# Tuning a minibinder against an N-acetyltransferase domain-containing protein

The target is an N-acetyltransferase domain-containing protein: MEPILSAADLVVRRYTHADLPQIRQTLIDIHADAYADAMDDEFNQRFPWFVDHWGGNPDFDCVIAWDGDEAVAFAYGAPATPKREWWREHMKAAPKKTRTFSYSELAVRTDYRKMGVAEVVTNALLDERDEDLAVLLVDITHPKVQELYESWGFRKVGERQPFPDSPVYAVMLAELPLK

The starting minibinder: MDEDELFALFFIYMFGNMDEEEFLEYVKENYPEYYEVMKKLFKKYGGDFDSLKSMSMRDLNKVFKSLVKEFKKLEQ

Predicted complex (target, then binder):
């Protein structure tokens, strides 16, 4: 059995809104690999459109992990709009500092799973943010995913069902920098 | 309005530089037939749209089906 590359051998680079034309296909290719078991027509068709529309957010912030010339993982998000900190309704007392980064997507190619790559890209994305908090949502039917984020310093502060008949999501909040 | 067009409109709000008032004026100007329904929807679910910014695309696909149902109910 060949040794598995460690996450320490990867180069992580940061990309912004202006870089999107250069990285668009790279993000699409990583996502398609990471979700290959869900490669039905509707899901695959929407992600390229979704990347194009994320590119419409000038505050878009993204990191990509590279193994040589091969892009193997990404994470992205954007700052939450001030005065629209929706997560506050799930807390009895709001923290003193509330500037928030919305952590939207994390994808790791199948061959690079279980190697700490997800943690590397998450830290790379969030380490340079000057917001006070990061927020994300996890489907409550995926407790192992919730546990992963908890191991990085996120905690569940509530649950949210955005619309009738939608899944129920754990509201996960972390103080930045991650511990 | 088809499903992809509706999703594109909500994406403009969720990730654009518009507040709710600015977005509703955009809808009024560009999609006037949907303005009253969109107003009702934002009154009912405003904070839920902002929460979607913190979801992966896989999760958004699941949630979006529910959003389409809600939009159609309010169209009646």
């Amino acid at each position: 059995m060949e040794p598995i590359l460690s996450a320490a051998d990867l180069v992580v680079r940061r990309y912004t809104h202006a870089d999107l034309p250069q990285i668009r296909q790279t993000l699409i290719d990583i996502h398609a690999d990471a979700y290959a078991d869900a490669m039905d027509d509707e899901f695959n068709q929407r992600f390229p459109w979704f990347v194009d529309h994320w590119g419409g957010n000038p505050d878009f912030d993204c990191v990509i992990a590279w193994d040589g010339d091969e892009a193997v993982a990404f994470a992205y998000g954007a700052p939450a709009t001030p005065k629209r900190e929706w997560w506050r309704e799930h807390m009895k007392a709001a923290p003193k500092k509330t500037r928030t980064f919305s952590y939207s997507e994390l994808a790791v190619r199948t061959d690079y799973r279980k190697m700490g790559v997800a943690e590397v890209v998450t830290n790379a994305l969030l380490d340079e943010r000057d917001e006070d908090l990061a927020v994300l949502l996890v489907d409550i039917t995926h407790p192992k995913v919730q546990e992963l984020y908890e191991s990085w310093g996120f905690r569940k502060v509530g649950e949210r069902q955005p619309f009738p008949d939608s899944p129920v999501y754990a509201v996960m909040l972390a103080e930045l920098p991650l511990k | 309005m088809d499903e992809d067009e509706l999703f594109a409109l909500f994406f403009i709000y969720m990730f654009g530089n518009m507040d709710e008032e600015e977005f509703l004026e955009y809808v009024k100007e560009n999609y006037p037939e949907y303005y009253e329904v969109m107003k009702k929807l934002f009154k009912k679910y405003g904070g839920d749209f902002d929460s979607l910014k913190s979801m992966s695309m896989r999760d958004l696909n699941k949630v979006f089906k529910s959003l389409v149902k809600e939009f159609k109910k309010l169209e009646q």

All structures and binding outcomes here are computed predictions, and none has been tested in the lab.

Step 1. The binder receives aspartate in place of Phe15 in helix 1, with tyrosine in place of Met57 and threonine in place of Asp59 in helix 4. The modelled interaction gets weaker than that of the starting design, our reference. Phe15 lay against the target's Phe50 and Trp54, Met57 against its Arg46, Phe47 and Phe50, and Asp59 against its Tyr169. The variant has no reliable placement, so no single mutation can be blamed.

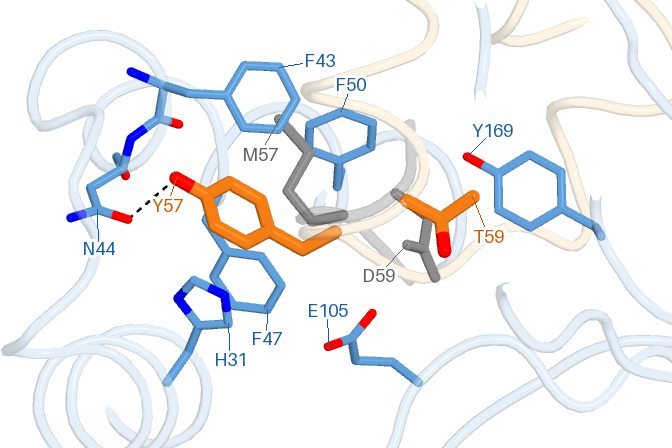
Tyrosine in place of Met57 and threonine in place of Asp59, with old side chains gray, new ones orange and target residues, including Phe47, Phe50 and Tyr169, blue. The close-ups each come from a single predicted structure, whose polar contacts are dashed; some don't hold up in repeat predictions, and the text doesn't count them.

Step 2. With leucine in place of Phe15 and phenylalanine in place of helix 4's Asn61, the predicted interaction weakens. The original side chains met the target's aromatics: Phe50 and Trp54 for the first, Phe43 for the second. Hydrophobic replacements seem a natural fit, but the binding position is too uncertain to show what they do. Both are dropped.

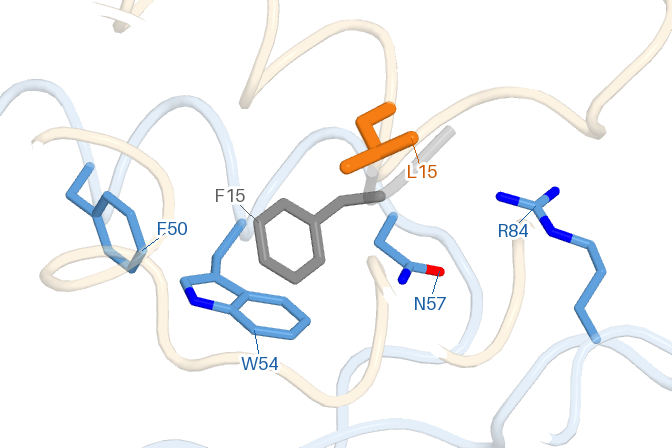
Leucine in place of Phe15, laid onto the earlier pose, near the target's Phe50 and Trp54.

Step 3. Serine in place of Asp48 in helix 3 and tyrosine in place of Arg58 in helix 4 strengthen the modelled interaction. Ser48 gives up aspartate's salt bridge to the target's Arg160, but hydrogen-bonds to the Pro162 backbone and reaches Phe163. Tyr58 keeps arginine's contact with the target's Tyr35 and adds Ala38, a plausible home for an aromatic ring. Either could be responsible, and both enter the reference.

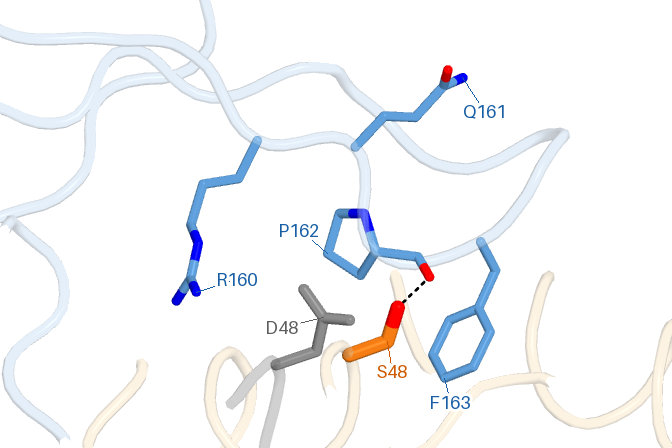
Serine in place of Asp48, beside the target's Arg160, Pro162 and Phe163.

Step 4. Next come glutamine in place of Asp4 in helix 1 and arginine in place of Lys62 in helix 4, and the computed interaction gets stronger. Gln4 only grazes the target's Arg46, with which aspartate formed a salt bridge. Arg62 still rests on the target's Pro167 and pairs with Asp139, a bridge lysine made at the start but lacked in the reference. Arginine's broad charged tip may hold that carboxylate more readily. Both mutations stay.

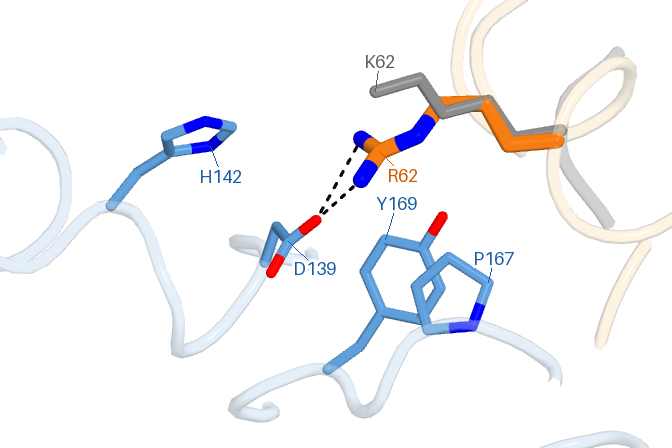
Arginine in place of Lys62, with the target's Asp139 and Pro167.

Step 5. Threonine in place of Phe15, on its own, makes the modelled interaction stronger. The smaller residue still touches the target's Phe50, His53 and Trp54. It also hydrogen-bonds to the target's His53 backbone, and through its own backbone to Asn57. The gain probably comes from adding polar anchoring while preserving the packing. Thr15 joins the reference.

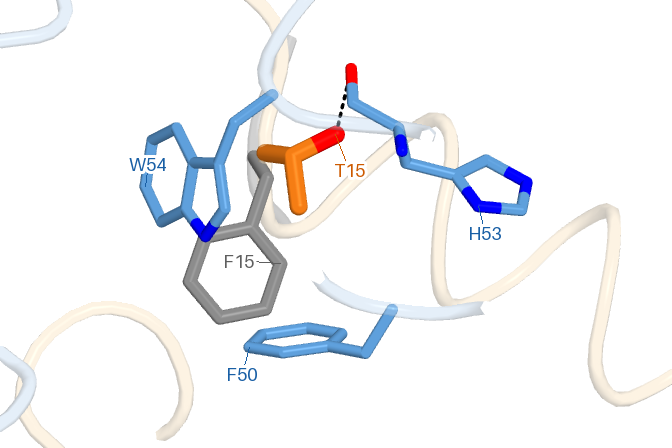
Threonine in place of Phe15 near the target's Phe50, His53 and Trp54, with the old binder laid onto the new pose.

Step 6. Helix 3 takes serine in place of Gly47 and alanine in place of Ser54, leaving the predicted interaction about the same. Ser47 hydrogen-bonds to the target's Glu89 and Arg160, but neighbouring Ser48 loses its own bond to Arg160, perhaps an even trade. Ala54, like serine, sits against the target's Val135 and Leu136 and pairs backbones with Leu137, suggesting the hydroxyl is dispensable. The reference stands.

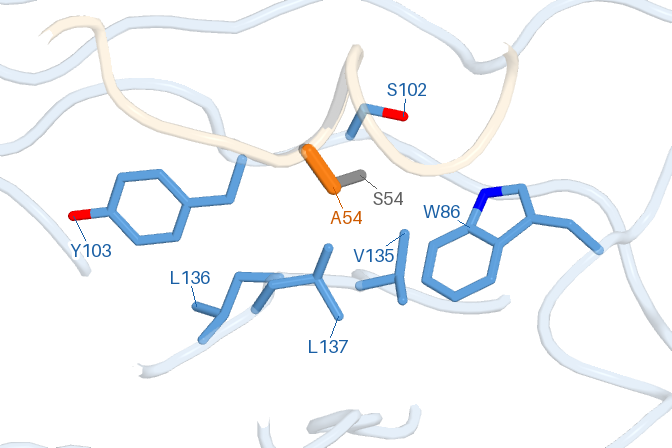
Alanine in place of Ser54, by the target's Val135, Leu136 and Leu137.

Step 7. Glutamate in place of Ala8 in helix 1, glutamate in place of Ser54 and leucine in place of Lys69 in helix 4 leave the modelled interaction far weaker. Glu8 still meets the target's Trp49. Glu54 leaves the target's Val135 to Leu137 strand for Trp86 and Ser102, possibly being too long and charged for serine's niche. Leu69 cannot replace lysine's salt bridge to the target's Asp165, and the binder's Thr15 loses much of its hold. Nothing is kept.

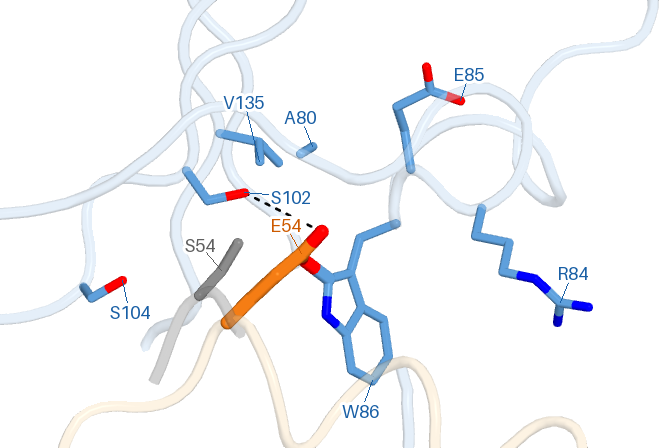
Glutamate in place of Ser54, among the target's Trp86, Ser102 and Val135.

Step 8. The binder gets alanine in place of Tyr13 in helix 1, plus isoleucine in place of Leu60 and histidine in place of Arg62 in helix 4. The computed interaction weakens sharply. Tyr13 only brushed the target's Arg84, and Ile60 keeps leucine's contact with its Phe50. His62, shorter than arginine and mostly uncharged, stays on the target's Pro167 but loses the Asp139 salt bridge. That is the most visible suspect, though the other mutations could disturb the binder's fold. All are discarded.

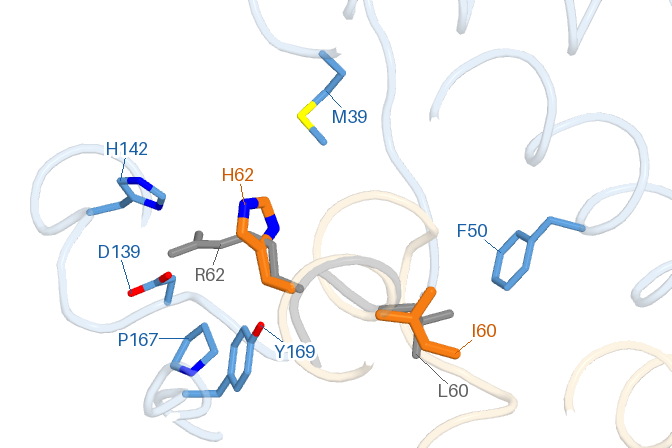
Histidine in place of Arg62 and isoleucine in place of Leu60, with the target's Phe50, Asp139 and Pro167.

Step 9. Lysine in place of Glu29 in helix 2 and tryptophan in place of Asn61 give a weaker modelled interaction. Position 29 has no lasting contact with the target either way. Trp61 spreads over the target's Glu42, Phe43, Arg46 and Phe50, but forfeits asparagine's hydrogen bond to Arg46, and the binder's Met57 loses touch with that arginine too. A large ring may crowd this spot, which would also fit step 2. The reference is retained.

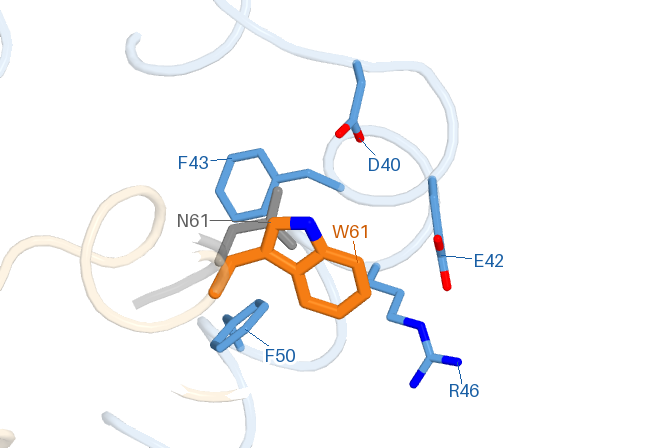
Tryptophan in place of Asn61, against the target's Glu42, Phe43, Arg46 and Phe50.

Step 10. With glutamate in place of Ala8 and glutamate in place of helix 3's Lys53, the predicted interaction gets weaker. Glu53 keeps a backbone bond to the target's Ser104 while adding hydrogen bonds to Thr81 and Ser102 and a salt bridge to Arg84. Glu8 stays on the target's Trp49, but the binder's Gln4 and Phe7 slip off that ring, and Thr15 off Phe50. Looser packing along helix 1 may outweigh the polar gains. Neither mutation survives.

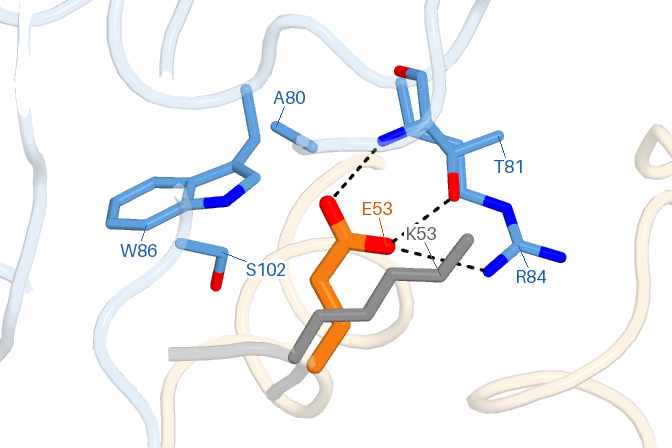
Glutamate in place of Lys53, near the target's Thr81, Arg84 and Ser102.

Step 11. Methionine in place of Tyr45 in helix 3, with isoleucine in place of Leu67 and proline in place of Lys69 in helix 4, makes the modelled interaction much weaker. Met45 and Ile67 both keep contact with the target's Phe163, although Met45 trades Pro164 for Pro162. Pro69 loses the salt bridge to the target's Asp165 and, lacking a backbone NH, may distort its helix. The binder's Thr15 loosens as well. The mutations share the blame and are set aside.

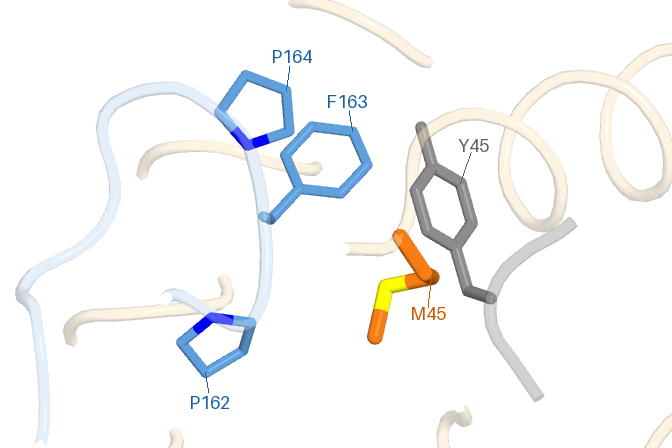
Methionine in place of Tyr45, beside the target's Pro162, Phe163 and Pro164.

Step 12. Leucine goes in place of Phe7 in helix 1, while helix 3 takes methionine in place of Leu41 and alanine in place of Ser51. The computed interaction grows stronger. Leu7 meets the target's Arg46 and Trp49, and Ala51 its Trp86, just as their predecessors did. Met41 adds only a faint touch on the target's Phe163. These contacts do not explain the gain, though alanine is generally better suited to a helix than serine. This becomes the reference.

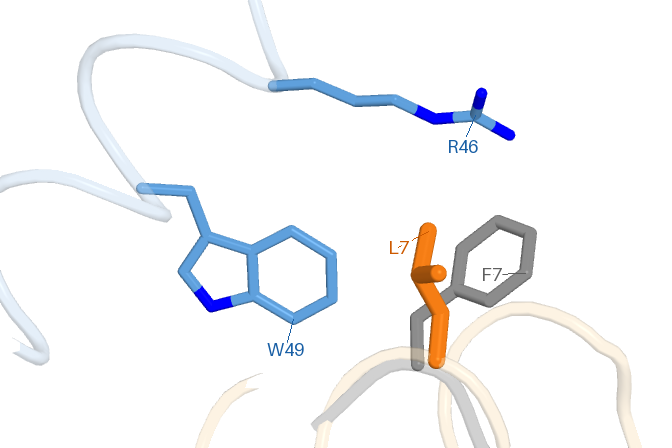
Leucine in place of Phe7, next to the target's Arg46 and Trp49.

Step 13. Glutamate in place of Ala8 and methionine in place of Phe11, both in helix 1, barely change the modelled interaction. Met11 covers the target's Trp49, Phe50 and His53 as phenylalanine did. Glu8 hydrogen-bonds to Trp49 and His53, while the binder's Gln4 and Leu7 lose Trp49. Glu8 is evidently tolerable here, so it may not be the main culprit in steps 7 and 10. The reference holds.

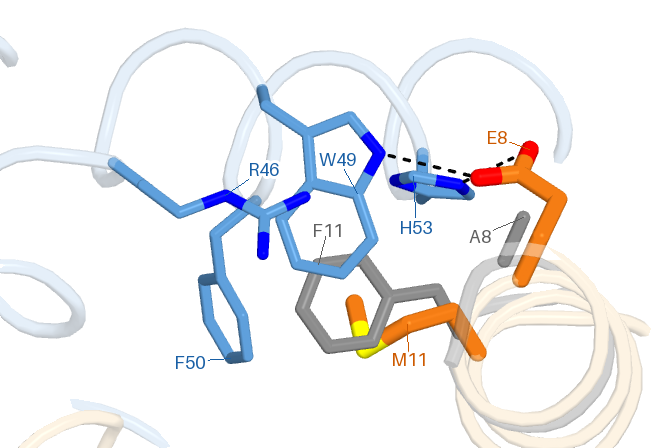
Methionine in place of Phe11 and glutamate in place of Ala8, with the target's Trp49, Phe50 and His53.

Step 14. The predicted interaction weakens with alanine in place of Val63 in helix 4. Valine nestled against the target's Phe163 and Tyr169, whereas alanine hardly reaches them. As the only mutation, it carries the result, probably because removing valine's methyl groups leaves a gap between these rings. Val63 remains.

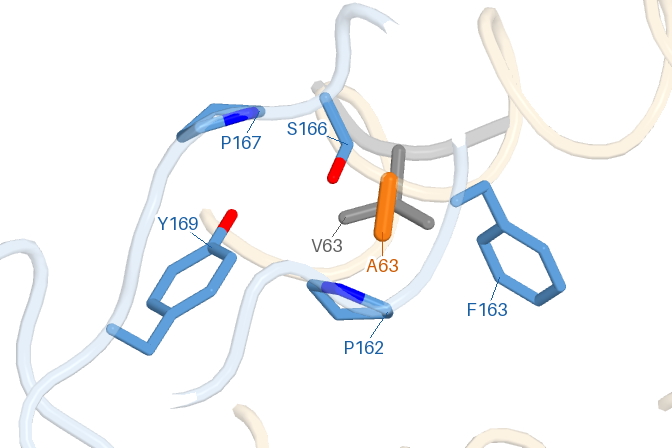
Alanine in place of Val63, near the target's Phe163, Ser166 and Tyr169.

Step 15. Aspartate in place of Gln4 restores the starting residue, and the modelled interaction is essentially unchanged. Glutamine's contact with the target's Trp49 gives way to a salt bridge with Arg46. Either residue seems to serve, which points to Arg62 as the likelier source of the gain in step 4. Gln4 is kept.

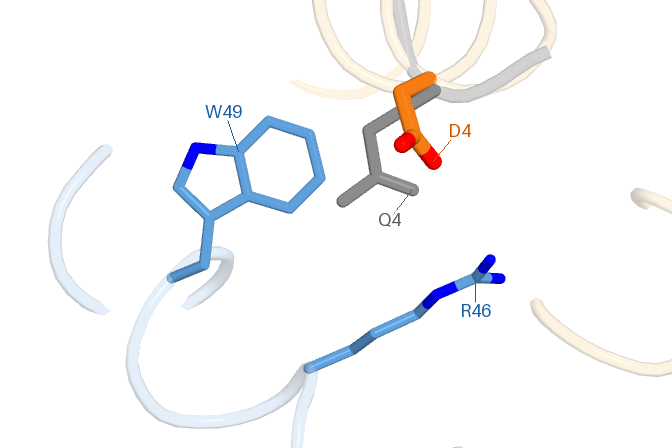
Aspartate in place of Gln4, with the target's Arg46 and Trp49.

The best design is the one from step 12: MDEQELLALFFIYMTGNMDEEEFLEYVKENYPEYYEVMKKMFKKYGGSFDALKSMSMYDLNRVFKSLVKEFKKLEQ

It carries the mutations of steps 3, 4, 5 and 12. Its predicted interaction is far stronger than the starting design's, and its interface is modelled with confidence.

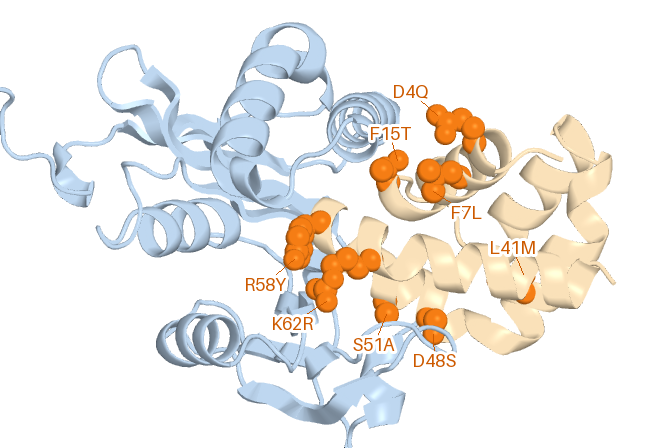
The final complex, with the target pale blue, the binder pale orange and side chains that differ from the start as orange spheres.

The predictions favor a binder that covers the target's aromatic patches with well-fitted hydrophobic side chains. The binder's Leu7, Phe11, Met57, Tyr58 and Leu60 spread across the target's Tyr35, Phe43, Phe47, Trp49 and Phe50. Its Tyr45, Phe49, Leu52, Val63 and Leu67 gather around the target's Phe163, and position 63 needs more bulk than alanine offers.

Between these patches, the binder's Ser54 and Ser56 pair backbones with the target's strands, and position 54 seems best kept small. Compact hydrogen-bonding residues suit binder positions 15, 48 and 61, with threonine at 15 the clearest single gain. The models also favor arginine at 62 and lysine at 69, facing the target's Asp139 and Asp165.

Judging from steps with several mutations, the things to avoid are large rings at binder position 61, glutamate at 54, and loss of positive charge at 62 or 69. Extra polar contacts bring no predicted benefit when helix 1 gives up its packing on the target's Trp49 and Phe50.